# Editing a minibinder against a MIP18 family-like domain

The target is a MIP18 family-like domain-containing protein, and the binder covers a surface where loops meet helices. Leucine, valine, methionine, isoleucine and tryptophan side chains lie there among glutamates, a lysine and exposed backbone. The binder has 63 residues in three helices and meets this surface mainly with helices 1 and 3.

Target sequence: MKTTEEKIREALKKVIDPELGVSIVDLGLIYDVRYEAGEAEIEMTLTSPGCPLAPVIDKKVREAMEEVPEVKNVTVDLVWDPPWSKEAMSEELRAELGID

Starting binder: SRKRLYIFILRVLYRDRRAALAAAGGRSGRIRRKLAELEEILANADRMSDSELRRMMRRFMRQ

The two are predicted to dock like this:
């Protein structure tokens, strides 16, 4: 049986960064997922402060949460510390890029 | 085409090496040489093929 947090993370994997064409999960943009009593809190970053795609990505994240019926409310917390680093990329993405 | 992803990664590697140079007080010839190489690659990136950019990205990821 999958936890609600696991369902949230699976839904987030479907969200594609429209500039880079890669899942925001595989890029390592999701720093934390917390769930309690219908409230989902998603702590994440973008590839740079002031990214013009922030509203687009925020909208896509909120839409993905609609696929998780346990989630009633979503808070997306954009953070810039720590800054995104190349080590955040998933093993799957690293293998695809040939950098293991 | 993965060019934008490769260029993005190369820009992050450049940022990281700039920070490393600053932490060394500007006193690393090795870091400065890598920065100069990255600057040239990024300046020409729009004219490079996907395979060329991928190769450069992979090379600098290993350093």
């Amino acid at each position: 049986m999958k936890t609600t947090e696991e369902k949230i993370r699976e839904a987030l994997k479907k969200v594609i960064d429209p500039e880079l064409g890669v899942s925001i999960v595989d890029l390592g943009l999701i720093y934390d997922v917390r769930y309690e009593a219908g409230e989902a809190e998603i702590e994440m970053t973008l590839t740079s402060p002031g990214c013009p795609l922030a509203p687009v990505i925020d909208k896509k994240v909120r839409e993905a949460m609609e696929e998780v019926p346990e989630v009633k409310n979503v808070t997306v917390d954009l953070v810039w510390d720590p800054p995104w680093s190349k080590e955040a990329m998933s093993e799957e993405l690293r293998a695809e890029l040939g950098i293991d | 085409s993965r060019k934008r992803l490769y260029i993005f990664i190369l820009r992050v590697l450049y940022r990281d090496r700039r920070a490393a140079l600053a932490a060394a007080g500007g006193r690393s010839g090795r870091i400065r040489r890598k920065l100069a190489e990255l600057e040239e690659i990024l300046a020409n990136a729009d004219r490079m093929s996907d395979s060329e950019l991928r190769r450069m990205m992979r090379r600098f990821m290993r350093q």

Every structure and outcome here is a prediction, with no measured affinity behind it. Each round edits the template, the best design so far, and is compared with it.

## Helix 1 and the N-terminal loop

Round 1 makes L10I in helix 1, where the leucine has no lasting contact with the target. The predicted binding call for L10I is a gain, and the variant becomes the template. I10 also stays clear of the target, but binder V12 now rests against target K86. The branched side chain may adjust how the helix sits, though the contacts do not establish a cause.

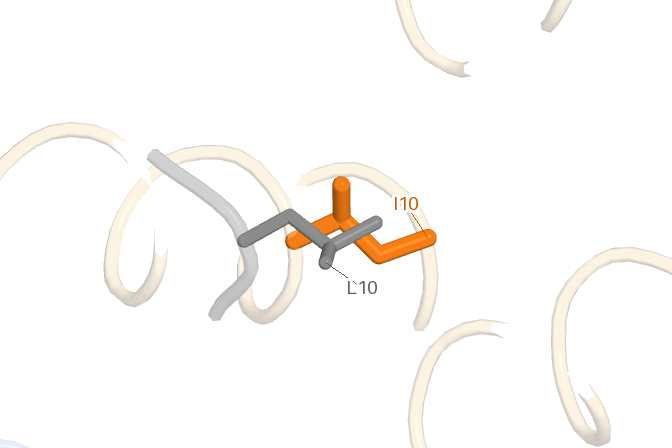
L10I, with no target residue near enough to draw; close-ups show the old side chain in gray, the new in orange and target residues in blue. Here and below, any dashes link polar atoms that lie close in one sampled model; the text follows the consensus of the predictions, so the two can differ.

Round 2 makes R4H. This helix 1 arginine lies against target E19 and hydrogen-bonds to its backbone. Introduced into this binder, R4H is a predicted setback for binding and is dropped. H4 keeps the hydrogen bond but not the packing. Binder R15 gains a bond to the backbone of target W84, while V12 leaves target K86. A short, mostly neutral histidine probably complements the glutamate less well than a long, positive arginine.

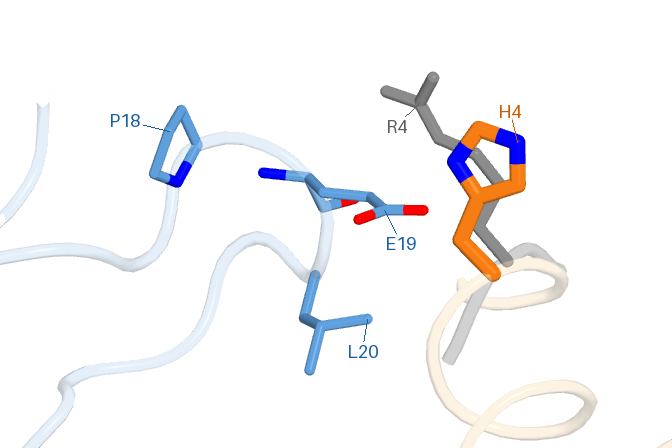
R4H beside target P18, E19 and L20.

Round 3 makes I9R, replacing a helix 1 isoleucine that sits against target M89. The variant shows a large loss in computed affinity, so I9 stays. The complex cannot be placed reliably, which leaves the new contacts unknown. A likely reason is the cost of burying a charge beside a nonpolar methionine.

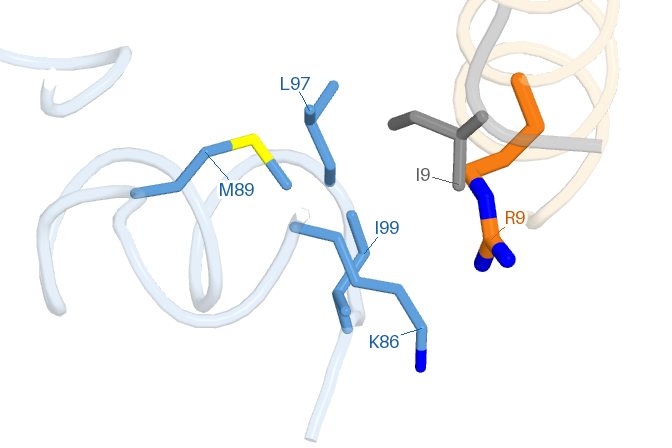
I9R among target K86, M89, L97 and I99.

Round 4 makes R2I in the N-terminal loop. In the template, R2 forms a salt bridge with target E96 and a hydrogen bond to the backbone of target G21. The predicted consequence for complex formation is a loss, and the edit is discarded. I2 holds no persistent contact. Its hydrocarbon side chain can supply neither interaction, which plausibly accounts for the decline.

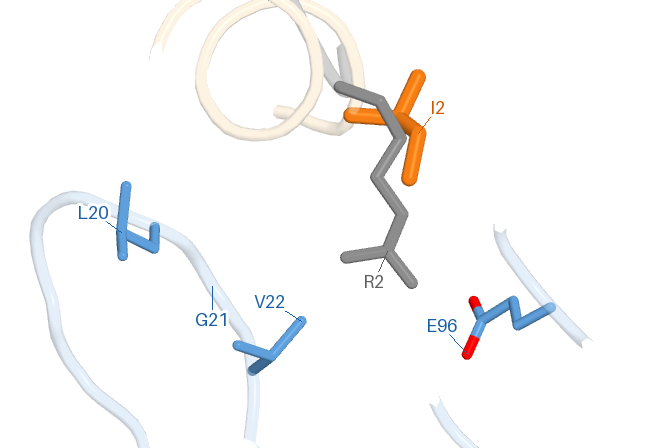
R2I with target L20, G21, V22 and E96.

## Helix 2 and the contact face of helix 1

Round 5 makes R32E, reversing the charge of a helix 2 residue that has no regular partner on the target. The computed binding call is essentially no change, and the template keeps R32. E32 finds no partner either, so charge at this position seems to matter little.

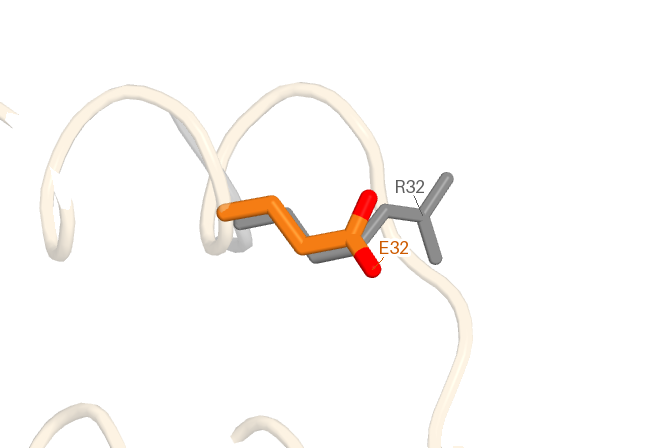
R32E, with no target residue close enough to appear.

Round 6 makes L5V+Y6W+L13V in helix 1. Binder L5 and Y6 both lean on target L97, and L13 lies along target K86. Together these edits are a large predicted setback for binding and are not kept. No dependable binding arrangement emerges. The valines may be too short and the tryptophan too bulky, but their effects cannot be separated.

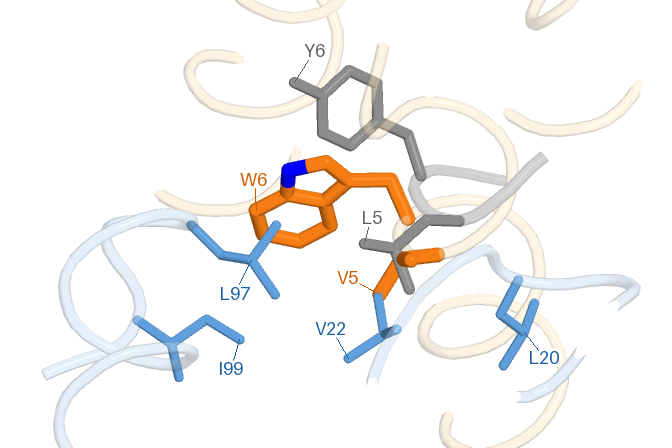
L5V and Y6W near target L20, V22, L97 and I99.

## The rim around target E96, L97 and G98

Round 7 makes R2A+L13F+R54Y. Binder R2 links target G21 and E96, L13 touches target K86, and R54 in helix 3 hydrogen-bonds to the backbone of target L97. The variant suffers a large loss in modelled affinity and is set aside.

A2 loses hold of the target, F13 still meets K86, and Y54 bonds to the E96 backbone instead. Binder I9 gains target L97 and I99, and binder M61 trades target K86 for G98. Binder R58 loses its bond to the G98 backbone. The added packing apparently fails to repay the lost polar links, though no single edit can be blamed.

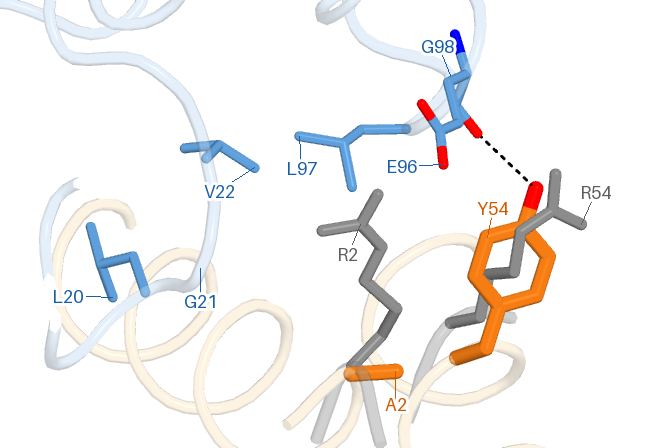
R54Y and R2A with target G21, V22, E96, L97 and G98.

Round 8 makes R58M in helix 3. The arginine lies over target G98 and hydrogen-bonds to its backbone. For complex formation, the computed result is a large loss, and R58 remains. M58 touches target G98 and I99 but cannot donate the hydrogen bond. Binder R15 gains its bond to the target W84 backbone, while V12 and D16 lose their packing and salt bridge, respectively, with target K86. The arginine may anchor the binder in a way that nonpolar contact cannot.

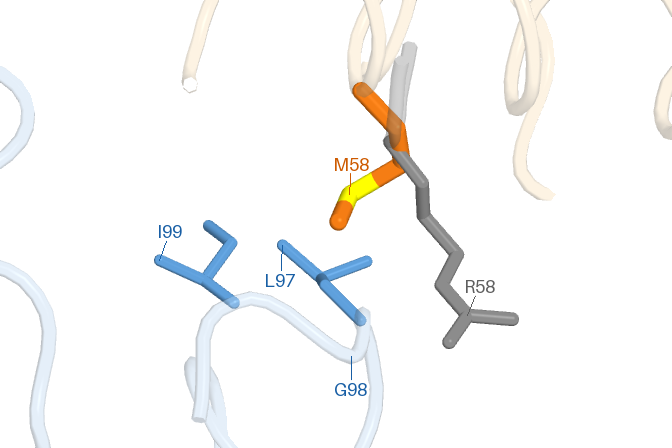
R58M beside target L97, G98 and I99.

Round 9 makes R2H, again replacing the arginine that spans target G21 and E96. The predicted binding call for R2H is a loss, so the template stands. H2 hydrogen-bonds to E96 and touches target L97, but the salt bridge and G21 bond are gone. Binder R15 picks up the target W84 backbone, and V12 leaves target K86. Taken with R2I, this suggests that the position benefits from both reach and positive charge.

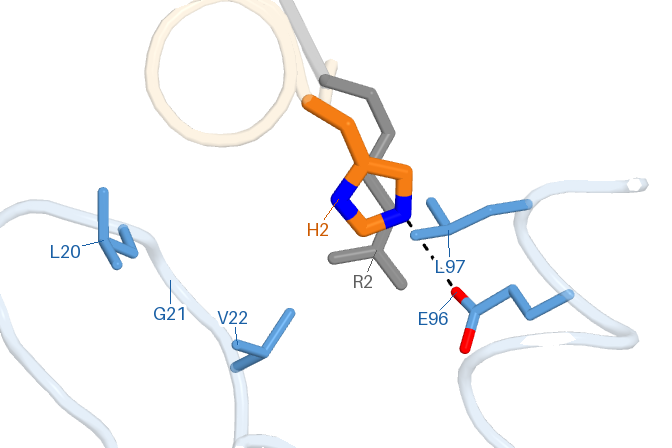
R2H with target L20, G21, V22, E96 and L97.

Round 10 makes R58Y, changing the arginine that covers target G98 and bonds to its backbone. In this binder, R58Y is an expected setback for binding and is not carried forward. Y58 lies against target L97 and G98 without that bond. Binder I9 gains contact with L97, while R54 loses its bond to the L97 backbone. Tyrosine costs less than methionine, but both results point to the value of arginine's hydrogen bond.

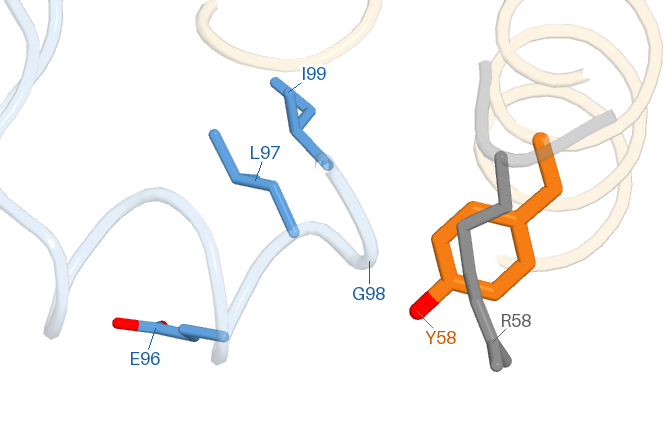
R58Y near target E96, L97, G98 and I99.

## The nonpolar patch and target K86

Round 11 makes Y6L+I9W+D16W in helix 1. Binder Y6 touches target L97, I9 touches target M89, and D16 forms a salt bridge with target K86. The variant shows a large loss in predicted affinity and is dropped. Its position on the target is too uncertain to read contacts from. Crowding at position 9, the missing charge pair and the lost ring at position 6 could each contribute.

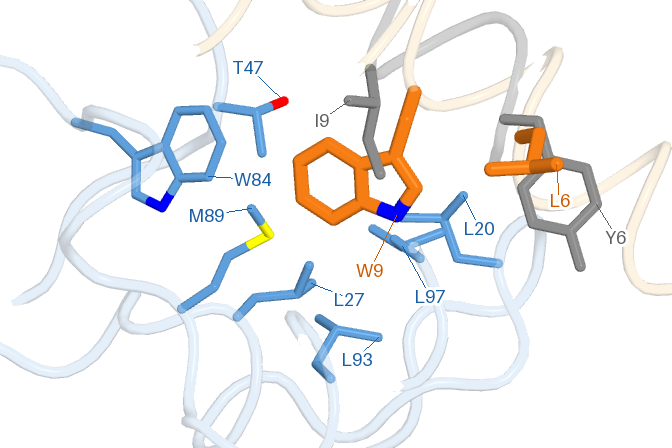
I9W and Y6L among target L20, W84, M89, L93 and L97.

Round 12 makes L5Y+R54Y+M61V. Binder L5 rests on target L97, R54 bonds to that residue's backbone, and M61 in helix 3 reaches target K86 and I99. The modelled effect on complex formation is a large loss, leaving the template unchanged. The variant has no trustworthy placement. Tyrosine may crowd position 5 and valine may fall short at 61, but neither is tested alone.

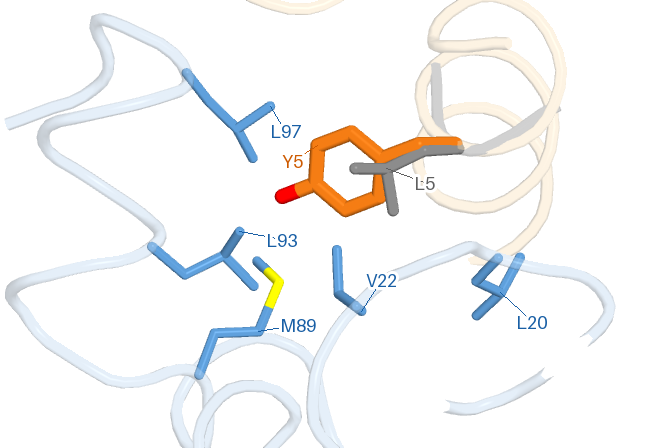
L5Y, laid onto the template's pose, near target L20, V22, M89, L93 and L97.

Round 13 makes L5N alone, replacing the leucine that meets target L97. The computed binding call is a large loss, and L5 is retained. Again, no reliable complex forms in the prediction. Asparagine is close to leucine in size, but polar and less favorable in a helix. Alongside the valine and tyrosine variants, this suggests a need for both leucine's nonpolar character and its shape.

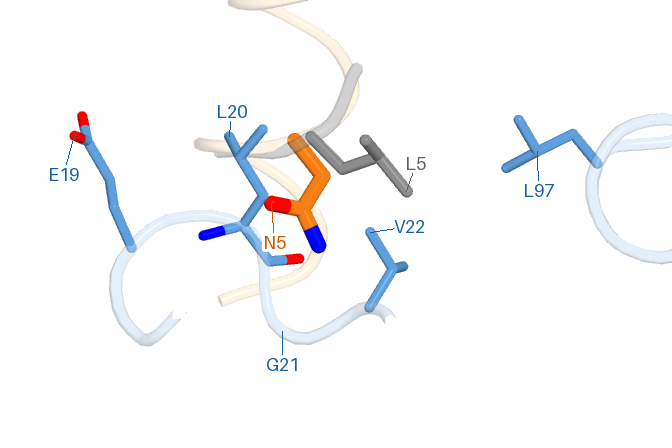
L5N, overlaid on the template's pose, beside target L20, G21, V22 and L97.

Round 14 makes R2H+V12E+M61D. Binder R2 links target G21 and E96, V12 sits against target W84 and K86, and M61 meets target K86 and I99. Introduced together, the edits are a large predicted setback for binding and are discarded. The binder's placement is unresolved. R2H alone costs less, so the acids probably add to the damage, disrupting nonpolar packing despite the nearby lysine.

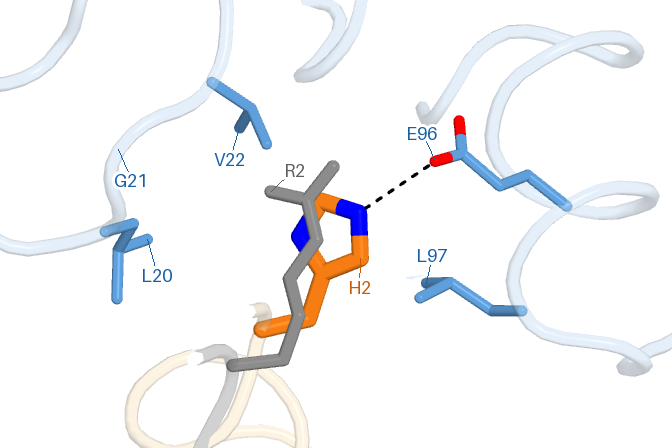
R2H near target L20, G21, V22, E96 and L97.

Round 15 makes I9L+R17H+L21F in helix 1. Binder I9 touches target M89, while binder R17 and L21 have no sustained target contact. The variant gains in predicted affinity and becomes the template with all three edits. L9 still meets M89, and H17 and F21 stay off the target. Leucine may fit better or favor the helix, but the unchanged contacts do not reveal which edit helps.

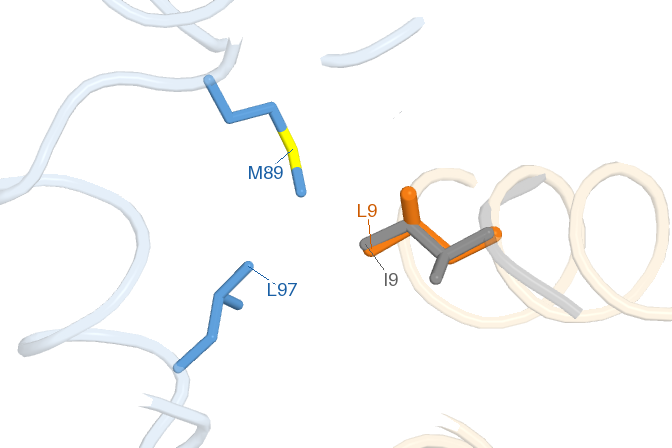
I9L beside target M89 and L97.

Round 16 makes L9V+R15V+Q63V. Binder L9 rests on target M89, R15 only grazes target W84, and Q63 in the C-terminal tail has no stable contact. The expected consequence for complex formation is a loss, so the template is kept. V9 leaves M89 and just brushes target L97, while V15 and V63 hold no contact. Binder M57 loses target I99, and R58 no longer lies against target G98. Valine may be too short for position 9, although the other edits could share the cost.

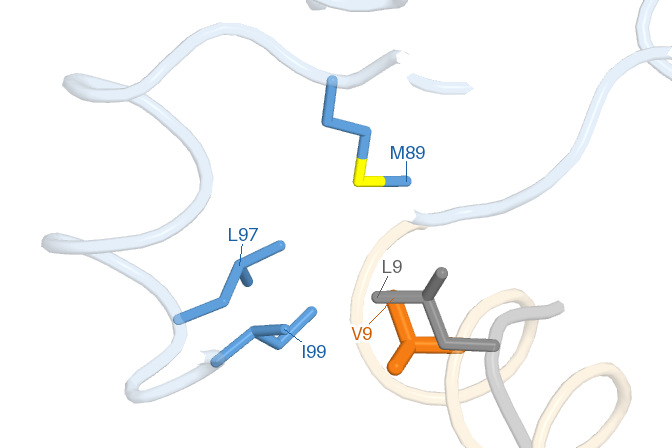
L9V with target M89, L97 and I99.

## The resulting complex

The best design is the round 15 template, which carries I9L+L10I+R17H+L21F. Its predicted binding is far better than the starting binder's, and its interface is modelled with confidence.

Final binder: SRKRLYIFLIRVLYRDHRAAFAAAGGRSGRIRRKLAELEEILANADRMSDSELRRMMRRFMRQ

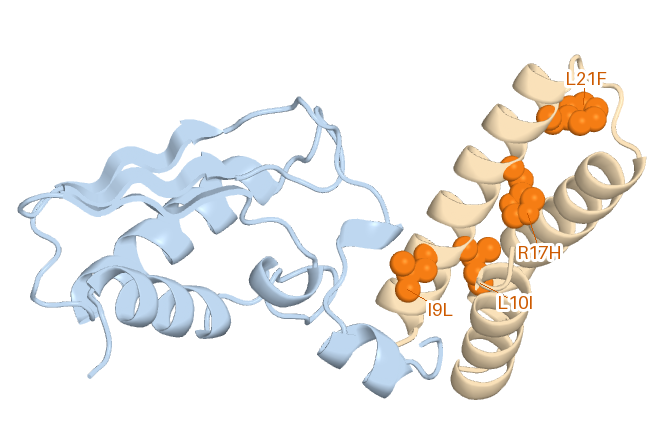
The whole final complex, with the target in pale blue, the binder in pale orange and side chains that differ from the start as orange spheres.

## What this target wants from a binder

The predictions favor a nonpolar face on helix 1. Binder L5 meets target V22 and L97, and position 9 meets target M89, where leucine or isoleucine appears to suit. Binder Y6 covers target L97, the never-edited F8 covers target L20, T47 and W84, and V12 and L13 lie along target K86. From helix 3, M57 and M61 add flexible nonpolar contact with target I99.

Around this core, the predictions favor long, positive side chains: binder R2 for target E96, R4 for target E19 and R58 for the target G98 backbone. Binder R54 bonds to the backbone of target E96 and L97, and D16 pairs with target K86, though both are changed only in combinations.

The changes to avoid are a polar residue at binder position 5, a charge at 9, and trading the arginines at 2, 4 or 58 for neutral side chains. Acids at 12 and 61, and large size changes in the core, also look unfavorable on weaker evidence. Positions off the interface, such as 10, 17, 21 and 32, appear to leave more room for change.